# Changes to a minibinder against a KRas GTPase

The target was the GTPase KRas from Candidatus Heimdallarchaeota archaeon LC_3.

Target sequence: MEQGYKLALCGDGAVGKTSLRLKYMGLGFSSSYLMTLGADFSIQPISFVNPTGDTISAKFQIWDLAGQQTFANVRPMYYLGIHSAILVYDCTRRSTFENIFYWIEEIKQHATRHLLSIILLANKKDLRNEIIISSEEGKSRAKEISDDFDGKYKIHFFETSAKTGENVDQAFMKIAEDTHNRFLISK

Starting binder: NLVEIVKLVVETQNFIFFKTVAGQLSESAQEELEEAKKQLEKYIKKLEKQLKKLKDQNSEEAKVLRAQIKQARKYVKYIEKVLEEQKKKAQ

The two are predicted to dock like this:
Amino acid sequence: MEQGYKLALCGDGAVGKTSLRLKYMGLGFSSSYLMTLGADFSIQPISFVNPTGDTISAKFQIWDLAGQQTFANVRPMYYLGIHSAILVYDCTRRSTFENIFYWIEEIKQHATRHLLSIILLANKKDLRNEIIISSEEGKSRAKEISDDFDGKYKIHFFETSAKTGENVDQAFMKIAEDTHNRFLISK
Amino acid sequence: NLVEIVKLVVETQNFIFFKTVAGQLSESAQEELEEAKKQLEKYIKKLEKQLKKLKDQNSEEAKVLRAQIKQARKYVKYIEKVLEEQKKKAQ
């Protein structure tokens, strides 16, 4: 029996989070039913290899959340029951990096009951001459997030590009693996 | 208002997703999905009445309501497709 998980994709507008989702999925299943209601979703099987060498596949319902203030009152509904979260910032724009803090606070307020895994993505790594947030700053932010949850979640960090595909598959496979492994432990 | 329709959509989508991971929807689950569809249609009618009452049909509020109605209708069609696929599997 295939296991299903709910995942929130969080980050400011123009950080490329929708592009990251679509790059991972390629021409796969995606639909724009709900964006004027504050989110959209896609359903994606994600495969990873367990420690014994078996390929595991789980279905993820991925909610791409709108960050506009007009949706702040409804965004908590989208967090209900999530098992994992992907937080995305733009490594060329410091405000998106600083605003990760606001996304984390929202998750702490509304999303922790079933939450198993969190990943932080520094997107737009392909814009090398425009990068203003270093890899070390990103790793430090991931540690800050982990400390803010008292070490409950190991925060994985990846530098990604939706344009080139750099680390996109690896990031989605990692959160799927971590989510599934932690789900099995929590049983 | 927006909170009410989003709650209904999210609950319906979670129901569809987690119930279909285990396979075909039961007859009682399909009846629950039919009821969720009816509630969404009722709420869309409320939004349509709200839109008609606006004095300025070119206002930002009117534009938002039209967009919300359009997207909610697309989601109702999605529910219809899910139900149609379940009826085919039962044959």
């Amino acid at each position: 029996m295939e296991q299903g998980y709910k995942l929130a994709l969080c980050g400011d507008g123009a950080v490329g989070k929708t592009s990251l989702r679509l790059k991972y999925m390629g021409l796969g299943f995606s639909s724009s039913y709900l964006m004027t209601l504050g989110a959209d979703f896609s359903i994606q099987p994600i495969s990873f290899v367990n420690p014994t060498g078996d390929t595991i596949s789980a279905k993820f319902q991925i909610w791409d959340l709108a960050g506009q203030q007009t949706f702040a009152n409804v965004r908590p509904m989208y967090y209900l029951g999530i098992h994992s979260a992907i937080l995305v910032y733009d490594c060329t724009r410091r405000s998106t990096f600083e605003n990760i803090f606001y996304w984390i606070e929202e998750i702490k307020q509304h999303a922790t009951r079933h939450l198993l895994s969190i990943i932080l993505l520094a997107n737009k790594k392909d814009l090398r001459n425009e990068i203003i947030i270093s890899s070390e700053e990103g790793k430090s932010r991931a540690k800050e997030i982990s400390d803010d949850f008292d070490g409950k979640y190991k925060i994985h960090f990846f530098e990604t590009s939706a344009k080139t595909g750099e680390n996109v598959d690896q990031a989605f496979m990692k959160i799927a693996e971590d989510t599934h492994n932690r789900f099995l432990i929590s049983k | 208002n927006l909170v009410e329709i989003v709650k209904l959509v999210v609950e319906t989508q979670n129901f569809i997703f987690f119930k279909t991971v285990a396979g075909q929807l039961s007859e009682s689950a399909q009846e629950e999905l039919e009821e969720a569809k009816k509630q969404l249609e009722k709420y869309i009618k409320k939004l349509e009445k709200q839109l008609k009452k606006l004095k300025d049909q070119n206002s930002e509020e009117a534009k938002v309501l039209r967009a919300q109605i359009k997207q909610a209708r697309k989601y109702v069609k999605y529910i219809e497709k899910v139900l149609e696929e379940q009826k085919k599997k039962a044959q």

All structures and outcomes here were predicted by computation, and none was measured.

## 1. V3L+F18L+A67P

In the binder's first helix, Val3 touched target Asn73 and Val74, and Phe18 touched target His83. Ala67, in the third helix, lay against target Thr36 and hydrogen-bonded to it through its own backbone.

The variant looked like a far worse binder than its parent, the starting design, in the predictions. It could not be placed reliably on the target. Proline disrupts helices and lacks a backbone NH, making A67P a plausible but unisolated cause.

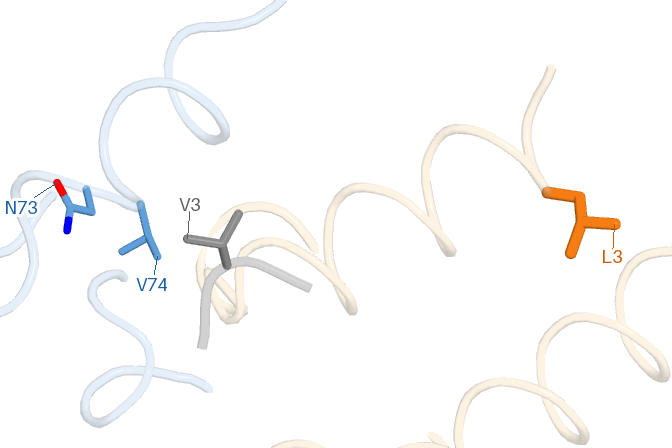
V3L, overlaid on the parent's pose near target Asn73 and Val74, with the old side chain gray, the new one orange and target residues blue. Each close-up shows one of several predicted models, with close polar atoms joined by dashes; only those that persist from model to model count as bonds in the text.

## 2. F17D

Binder Phe17, in the first helix, rested on the target's strands at Gly4, Ile43, Lys59, Phe60 and Gln61.

Our calculations indicated that F17D strongly disfavored complex formation. No dependable pose emerged. A short, charged side chain probably could not cover the surface that the ring had buried.

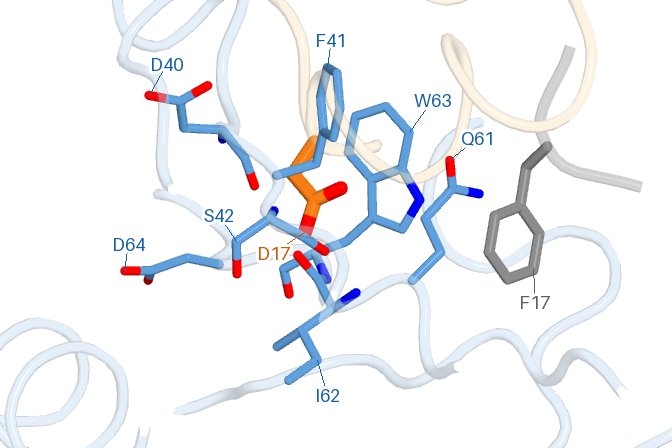
F17D, overlaid on the parent's pose, with target Phe41, Gln61 and Trp63.

## 3. Q13M+F17H+F18H

Binder Gln13, in the first helix, touched target Phe41 and Trp63 and hydrogen-bonded to target Gln61. Binder Phe17 covered the strands, and Phe18 met target His83.

Variant and parent were predicted to bind about equally, so the parent stayed. Met13 kept Gln13's partners, now bonding to target Gln61 through its backbone. His17 shifted to target Gly4, Tyr5 and Lys6, while His18 had no lasting contact. Histidine's flat ring may have partly replaced phenylalanine, though the other changes could have compensated for a loss.

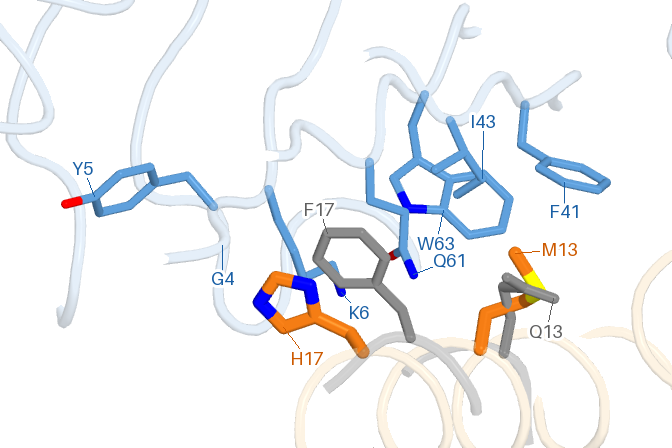
F17H and Q13M with target Gly4, Tyr5, Lys6, Phe41, Gln61 and Trp63.

## 4. F17Y

This change added a hydroxyl to binder Phe17, whose ring lay between target Gly4, Ile43 and Lys59 to Gln61.

With F17Y introduced, the modelled complex was much weaker. Tyr17 hydrogen-bonded to the backbone of target Tyr5 and Lys59 but left target Ile43 and Phe60, and binder Asn14 lost its bond to target Gln61. Accommodating the hydroxyl apparently displaced the ring, at a cost the new bonds did not repay.

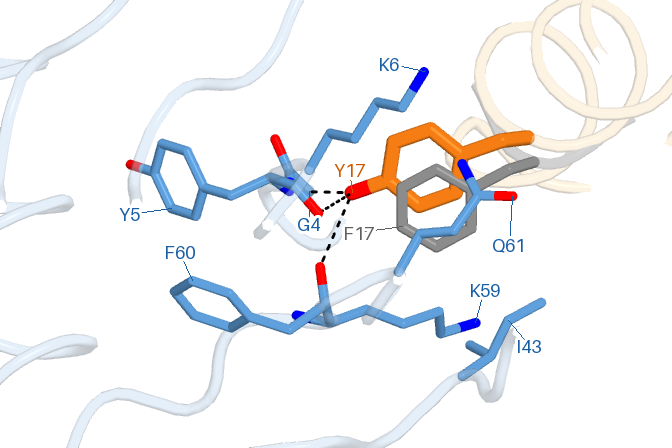
F17Y with target Gly4, Tyr5, Ile43, Lys59, Phe60 and Gln61.

## 5. N14E

Binder Asn14, in the first helix, hydrogen-bonded to target Lys6 and Gln61.

N14E was predicted to leave binding about the same and was not kept. Glu14 formed a salt bridge with target Lys6, but its predecessor's bond to Gln61 was gone. One polar interaction seemed to have been traded for another.

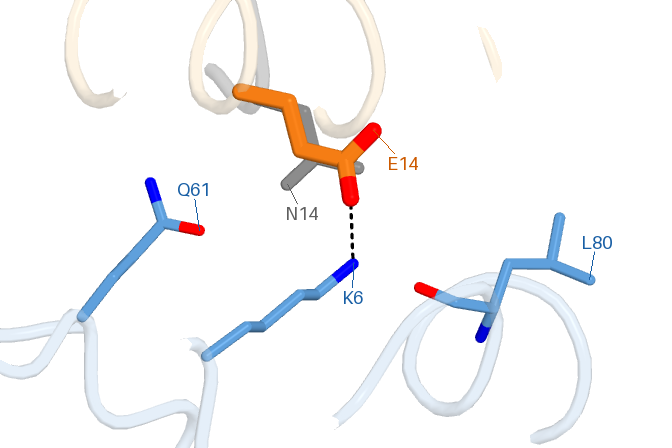
N14E with target Lys6, Gln61 and Leu80.

## 6. L2D

Binder Leu2, at the start of the first helix, touched target Leu37, Phe71 and Val74.

With L2D, binding was expected to be comparable, and the parent stayed. Asp2 only grazed target Leu37 and Val74, so the hydrophobic contacts at this tip probably contributed little.

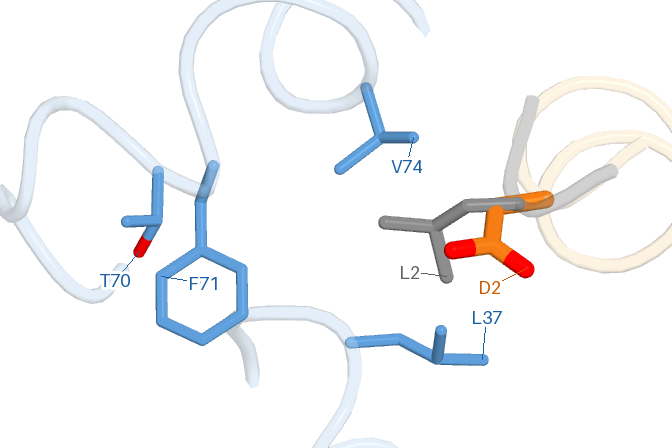
L2D with target Leu37, Phe71 and Val74.

## 7. F17N

A small, neutral amide replaced the ring of binder Phe17 on the target's strands.

The F17N variant looked far worse than the parent in the calculations, with no reliable placement. Since asparagine fared like aspartate, lost ring surface seemed a better explanation than charge alone.

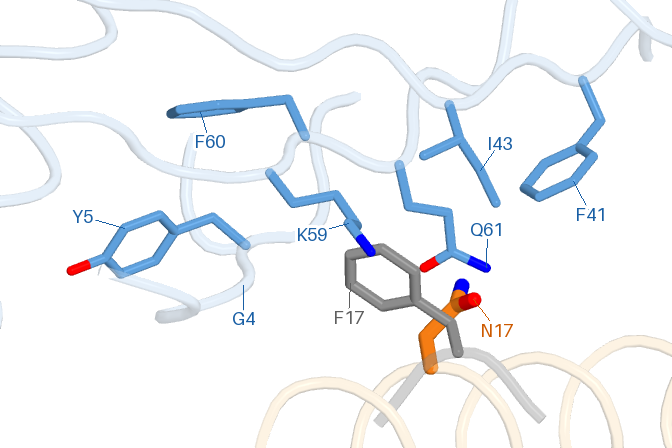
F17N with target Gly4, Ile43, Lys59, Phe60 and Gln61.

## 8. F17R

Arginine replaced binder Phe17, whose partners included target Ile43 and Lys59.

Our calculations indicated that F17R heavily disfavored the complex, and its geometry remained uncertain. A long, flexible cation was probably a poor substitute for a compact ring, particularly near target Lys6 and Lys59.

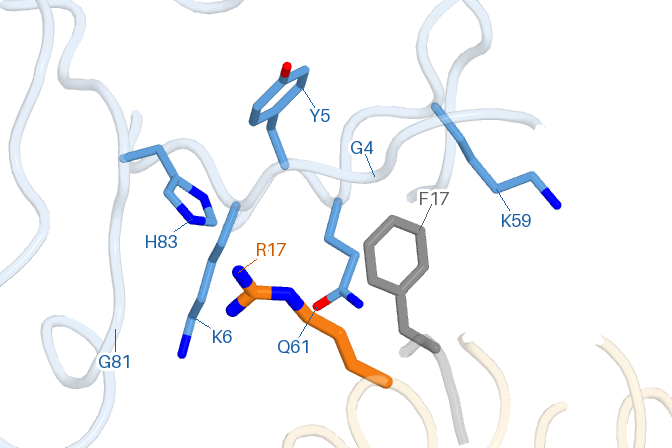
F17R with target Gly4, Lys6, Lys59 and Gln61.

## 9. I5L+F17N+Q68L

Binder Ile5, in the first helix, brushed target Leu37, which binder Gln68 contacted from the third helix. Binder Phe17 sat on the strands.

Against the parent, this variant was predicted to bind far more weakly. It had no trustworthy pose. F17N had done the same alone, so little could be learned about the leucines.

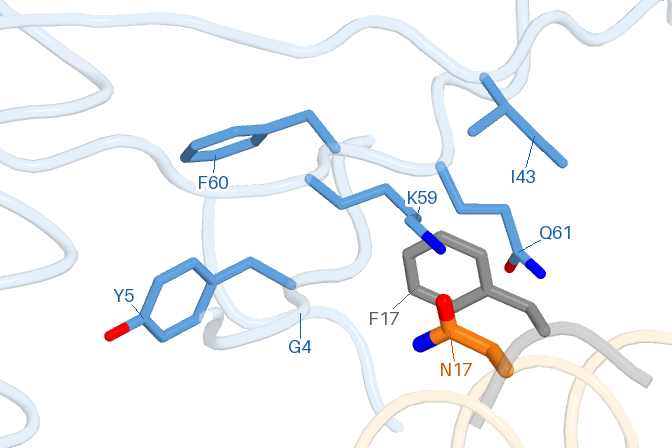
F17N with target Gly4, Tyr5, Ile43, Lys59, Phe60 and Gln61.

## 10. K89L

Binder Lys89, near the end of the third helix, had no persistent target contact.

When K89L was introduced, the computed complex was tighter, and this variant became the parent. Leu89 also stayed off the target. Binder Val21 gained target Lys59 while binder Val10 lost target Met77, but these shifts did not explain the gain.

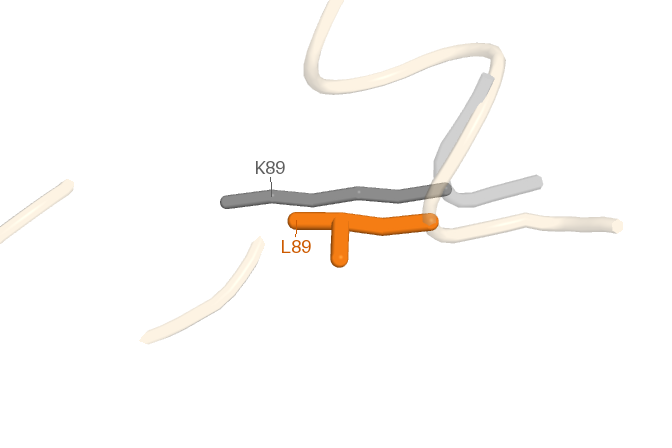
K89L, with no target residue near enough to be drawn.

## 11. Q71G

Binder Gln71, in the third helix, lay along the target loop at Tyr33, Leu34 and Thr36. It hydrogen-bonded to that loop's backbone from Leu34 to Thr36, and to the Thr36 side chain.

Q71G was predicted to improve binding and was carried forward. Gly71 only skimmed the loop, while binder Tyr75 gained contact with target Tyr33 and binder Phe18 with target Gly4. Removing the side chain may have let the binder settle better, outweighing the lost hydrogen bonds.

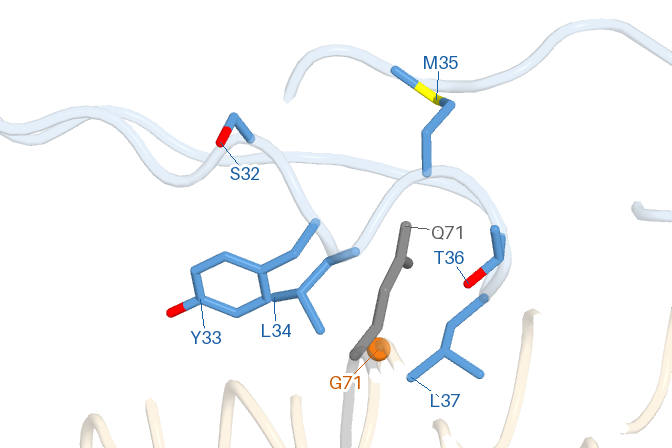
Q71G beside the target loop from Ser32 to Leu37.

## 12. V9I+V10A+A22D

In the binder's first helix, Val9 lightly touched target Leu34 and Leu37, and Val10 met target Met77 and Tyr78. Binder Ala22, in the following loop, had no regular partner.

With these changes, binding was expected to be better, and all three entered the parent. Ile9 rested on target Leu34, Ala10 kept both of valine's partners, and Asp22 brushed target Met1 and Glu2. New hydrogen bonds linked binder Asn14 and Gln68 to the backbone of target Leu80 and Thr36, respectively. More bulk at 9 and less at 10 may have seated the helix better, but no change was tested alone.

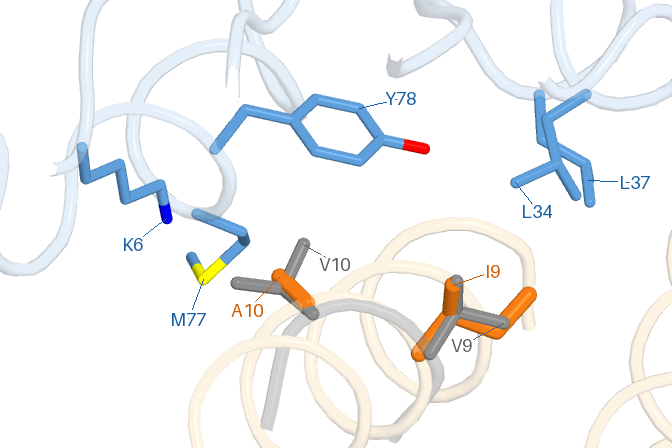
V10A and V9I with target Leu34, Leu37, Met77 and Tyr78.

## 13. F17V

Binder Phe17 now touched target Tyr5 as well as Gly4, Ile43 and Lys59 to Gln61.

The F17V variant looked like a much poorer binder than the parent in the model. Val17 reached only target Gln61, and binder Gln13 lost its hydrogen bond there. Hydrophobicity without a ring's reach appeared insufficient.

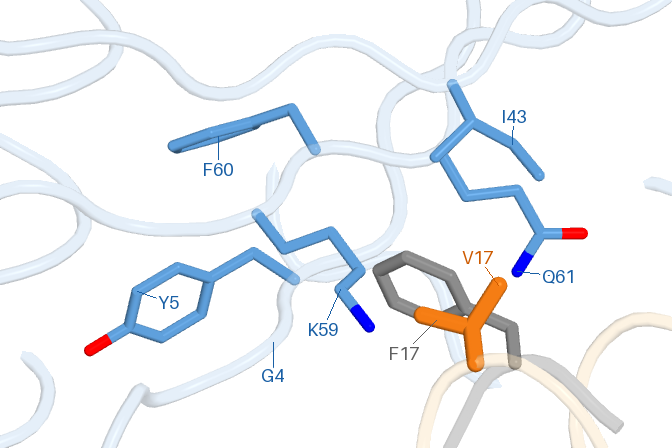
F17V with target Gly4, Tyr5, Ile43, Lys59, Phe60 and Gln61.

## 14. V3I

Binder Val3, early in the first helix, touched target Val74.

Our calculations indicated that V3I was roughly neutral, and it was not retained. Ile3 made only glancing contact with target Asn73, Val74 and Met77, suggesting that this edge offered little for an extra carbon to fill.

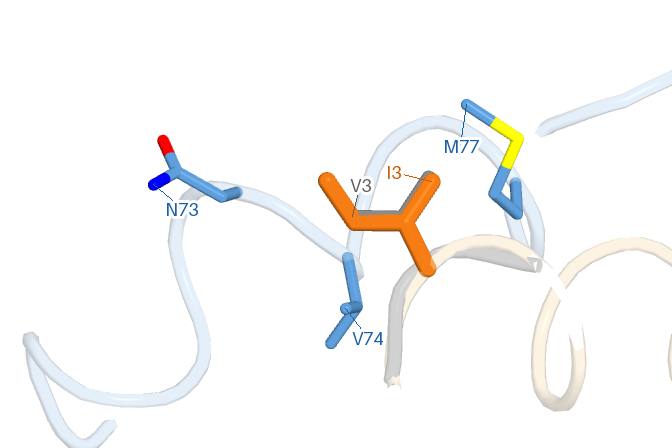
V3I with target Asn73, Val74 and Met77.

## 15. E11Y+Q13N+F17Y

In the binder's first helix, Glu11 grazed target Leu80, Gln13 met target Phe41, Trp63 and Gln61, and Phe17 covered the strands.

Compared with the parent, predicted binding was far weaker. Tyr11 found no stable partner, and Asn13 preserved glutamine's contacts. Tyr17 bonded to the backbone of target Lys59 and Phe60 but lost Ile43, and binder Asn14 again lost its bond to target Gln61. F17Y was the likeliest cause, given its earlier result alone.

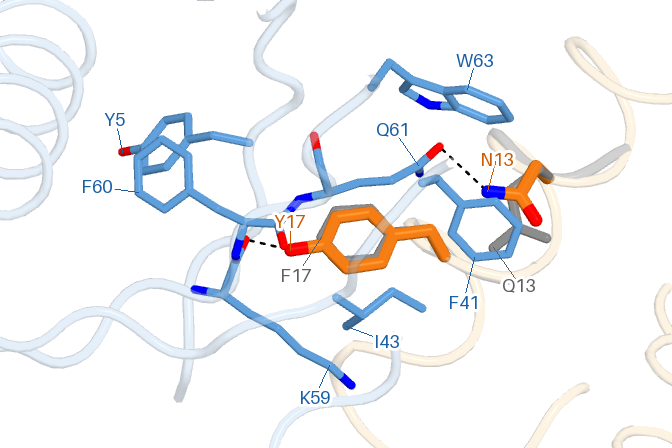
F17Y and Q13N with target Phe41, Ile43, Lys59, Phe60, Gln61 and Trp63.

## 16. Y75F

Binder Tyr75, in the third helix, lay against target Tyr33, Leu34 and Phe41.

With Y75F introduced, the modelled complex was about as tight, and the parent stayed. Phe75 kept all three partners, suggesting that the hydroxyl was dispensable.

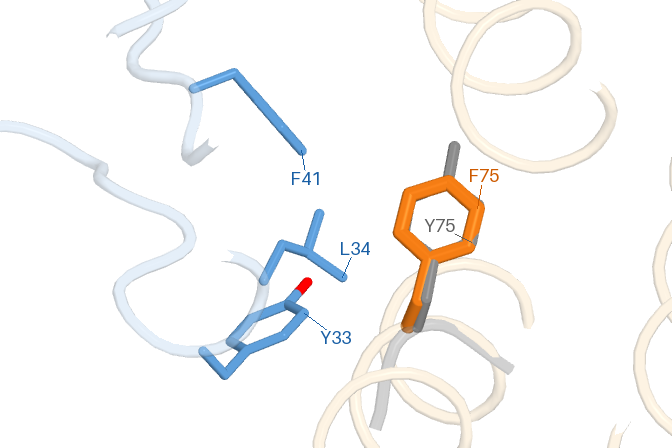
Y75F with target Tyr33, Leu34 and Phe41.

## 17. A10V+G71Q+K74E

Binder Ala10 touched target Met77 and Tyr78. In the third helix, binder Gly71 skimmed the loop around target Leu34, and binder Lys74 leaned on target Tyr33.

These changes were predicted to worsen binding and were dropped. Val10 added target Leu80, Gln71 regained hydrogen bonds to the loop, and Glu74 still met target Tyr33. However, binder Ile5 and Val6 lost target Leu37, and binder Val3 lost target Val74. Restored bulk may have lifted the first helix, consistent with variants 11 and 12, though K74E could also have contributed.

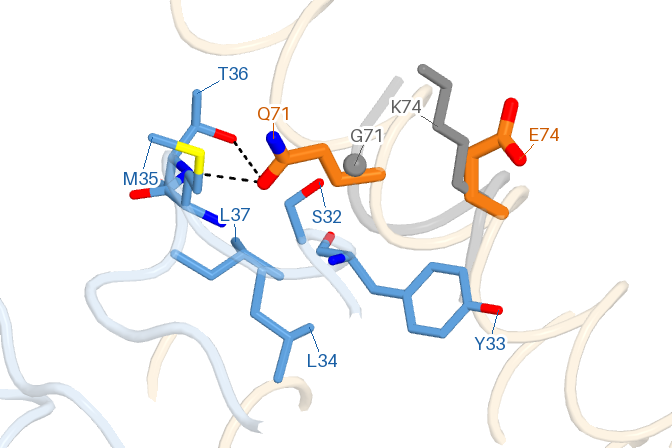
G71Q and K74E beside the target loop from Ser32 to Leu37.

## The final design

Variant 12, carrying V9I+V10A+A22D+Q71G+K89L, was the best overall. It was predicted to bind far better than the starting design, with a confidently modelled interface.

Final binder: NLVEIVKLIAETQNFIFFKTVDGQLSESAQEELEEAKKQLEKYIKKLEKQLKKLKDQNSEEAKVLRAQIKGARKYVKYIEKVLEEQKKLAQ

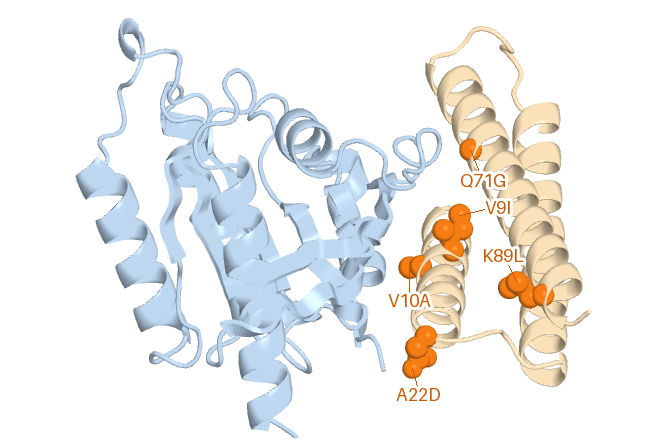
The final complex, with the target pale blue, the binder pale orange and side chains that differ from the start as orange spheres.

## What the predictions favored

Above all, the predictions favored phenylalanine at binder position 17, spanning target Gly4, Tyr5, Ile43 and Lys59 to Gln61. Aspartate, asparagine, arginine, valine and even tyrosine were residues to avoid there. Histidine was tolerated, but was tested only alongside other changes.

Nearby, binder Gln13 and Asn14 supplied hydrogen bonds to target Gln61 and Lys6, with methionine at 13 (in combination) and glutamate at 14 tolerated. Nonpolar binder Val6, Ile9 and Ala10 covered target Leu34, Leu37, Val74, Met77 and Tyr78. The larger residue at 9 and smaller one at 10 were favored as a group with Asp22. Binder positions 2 and 3 accepted the single changes tried.

On the third helix, the predictions preferred glycine to glutamine at binder position 71 and accepted either tyrosine or phenylalanine at 75, against target Tyr33, Leu34 and Phe41. Proline at binder position 67, beside target Thr36, remained suspect, and leucine at 89 helped for no evident reason. Overall, the predictions favored close fit over added hydrogen bonds.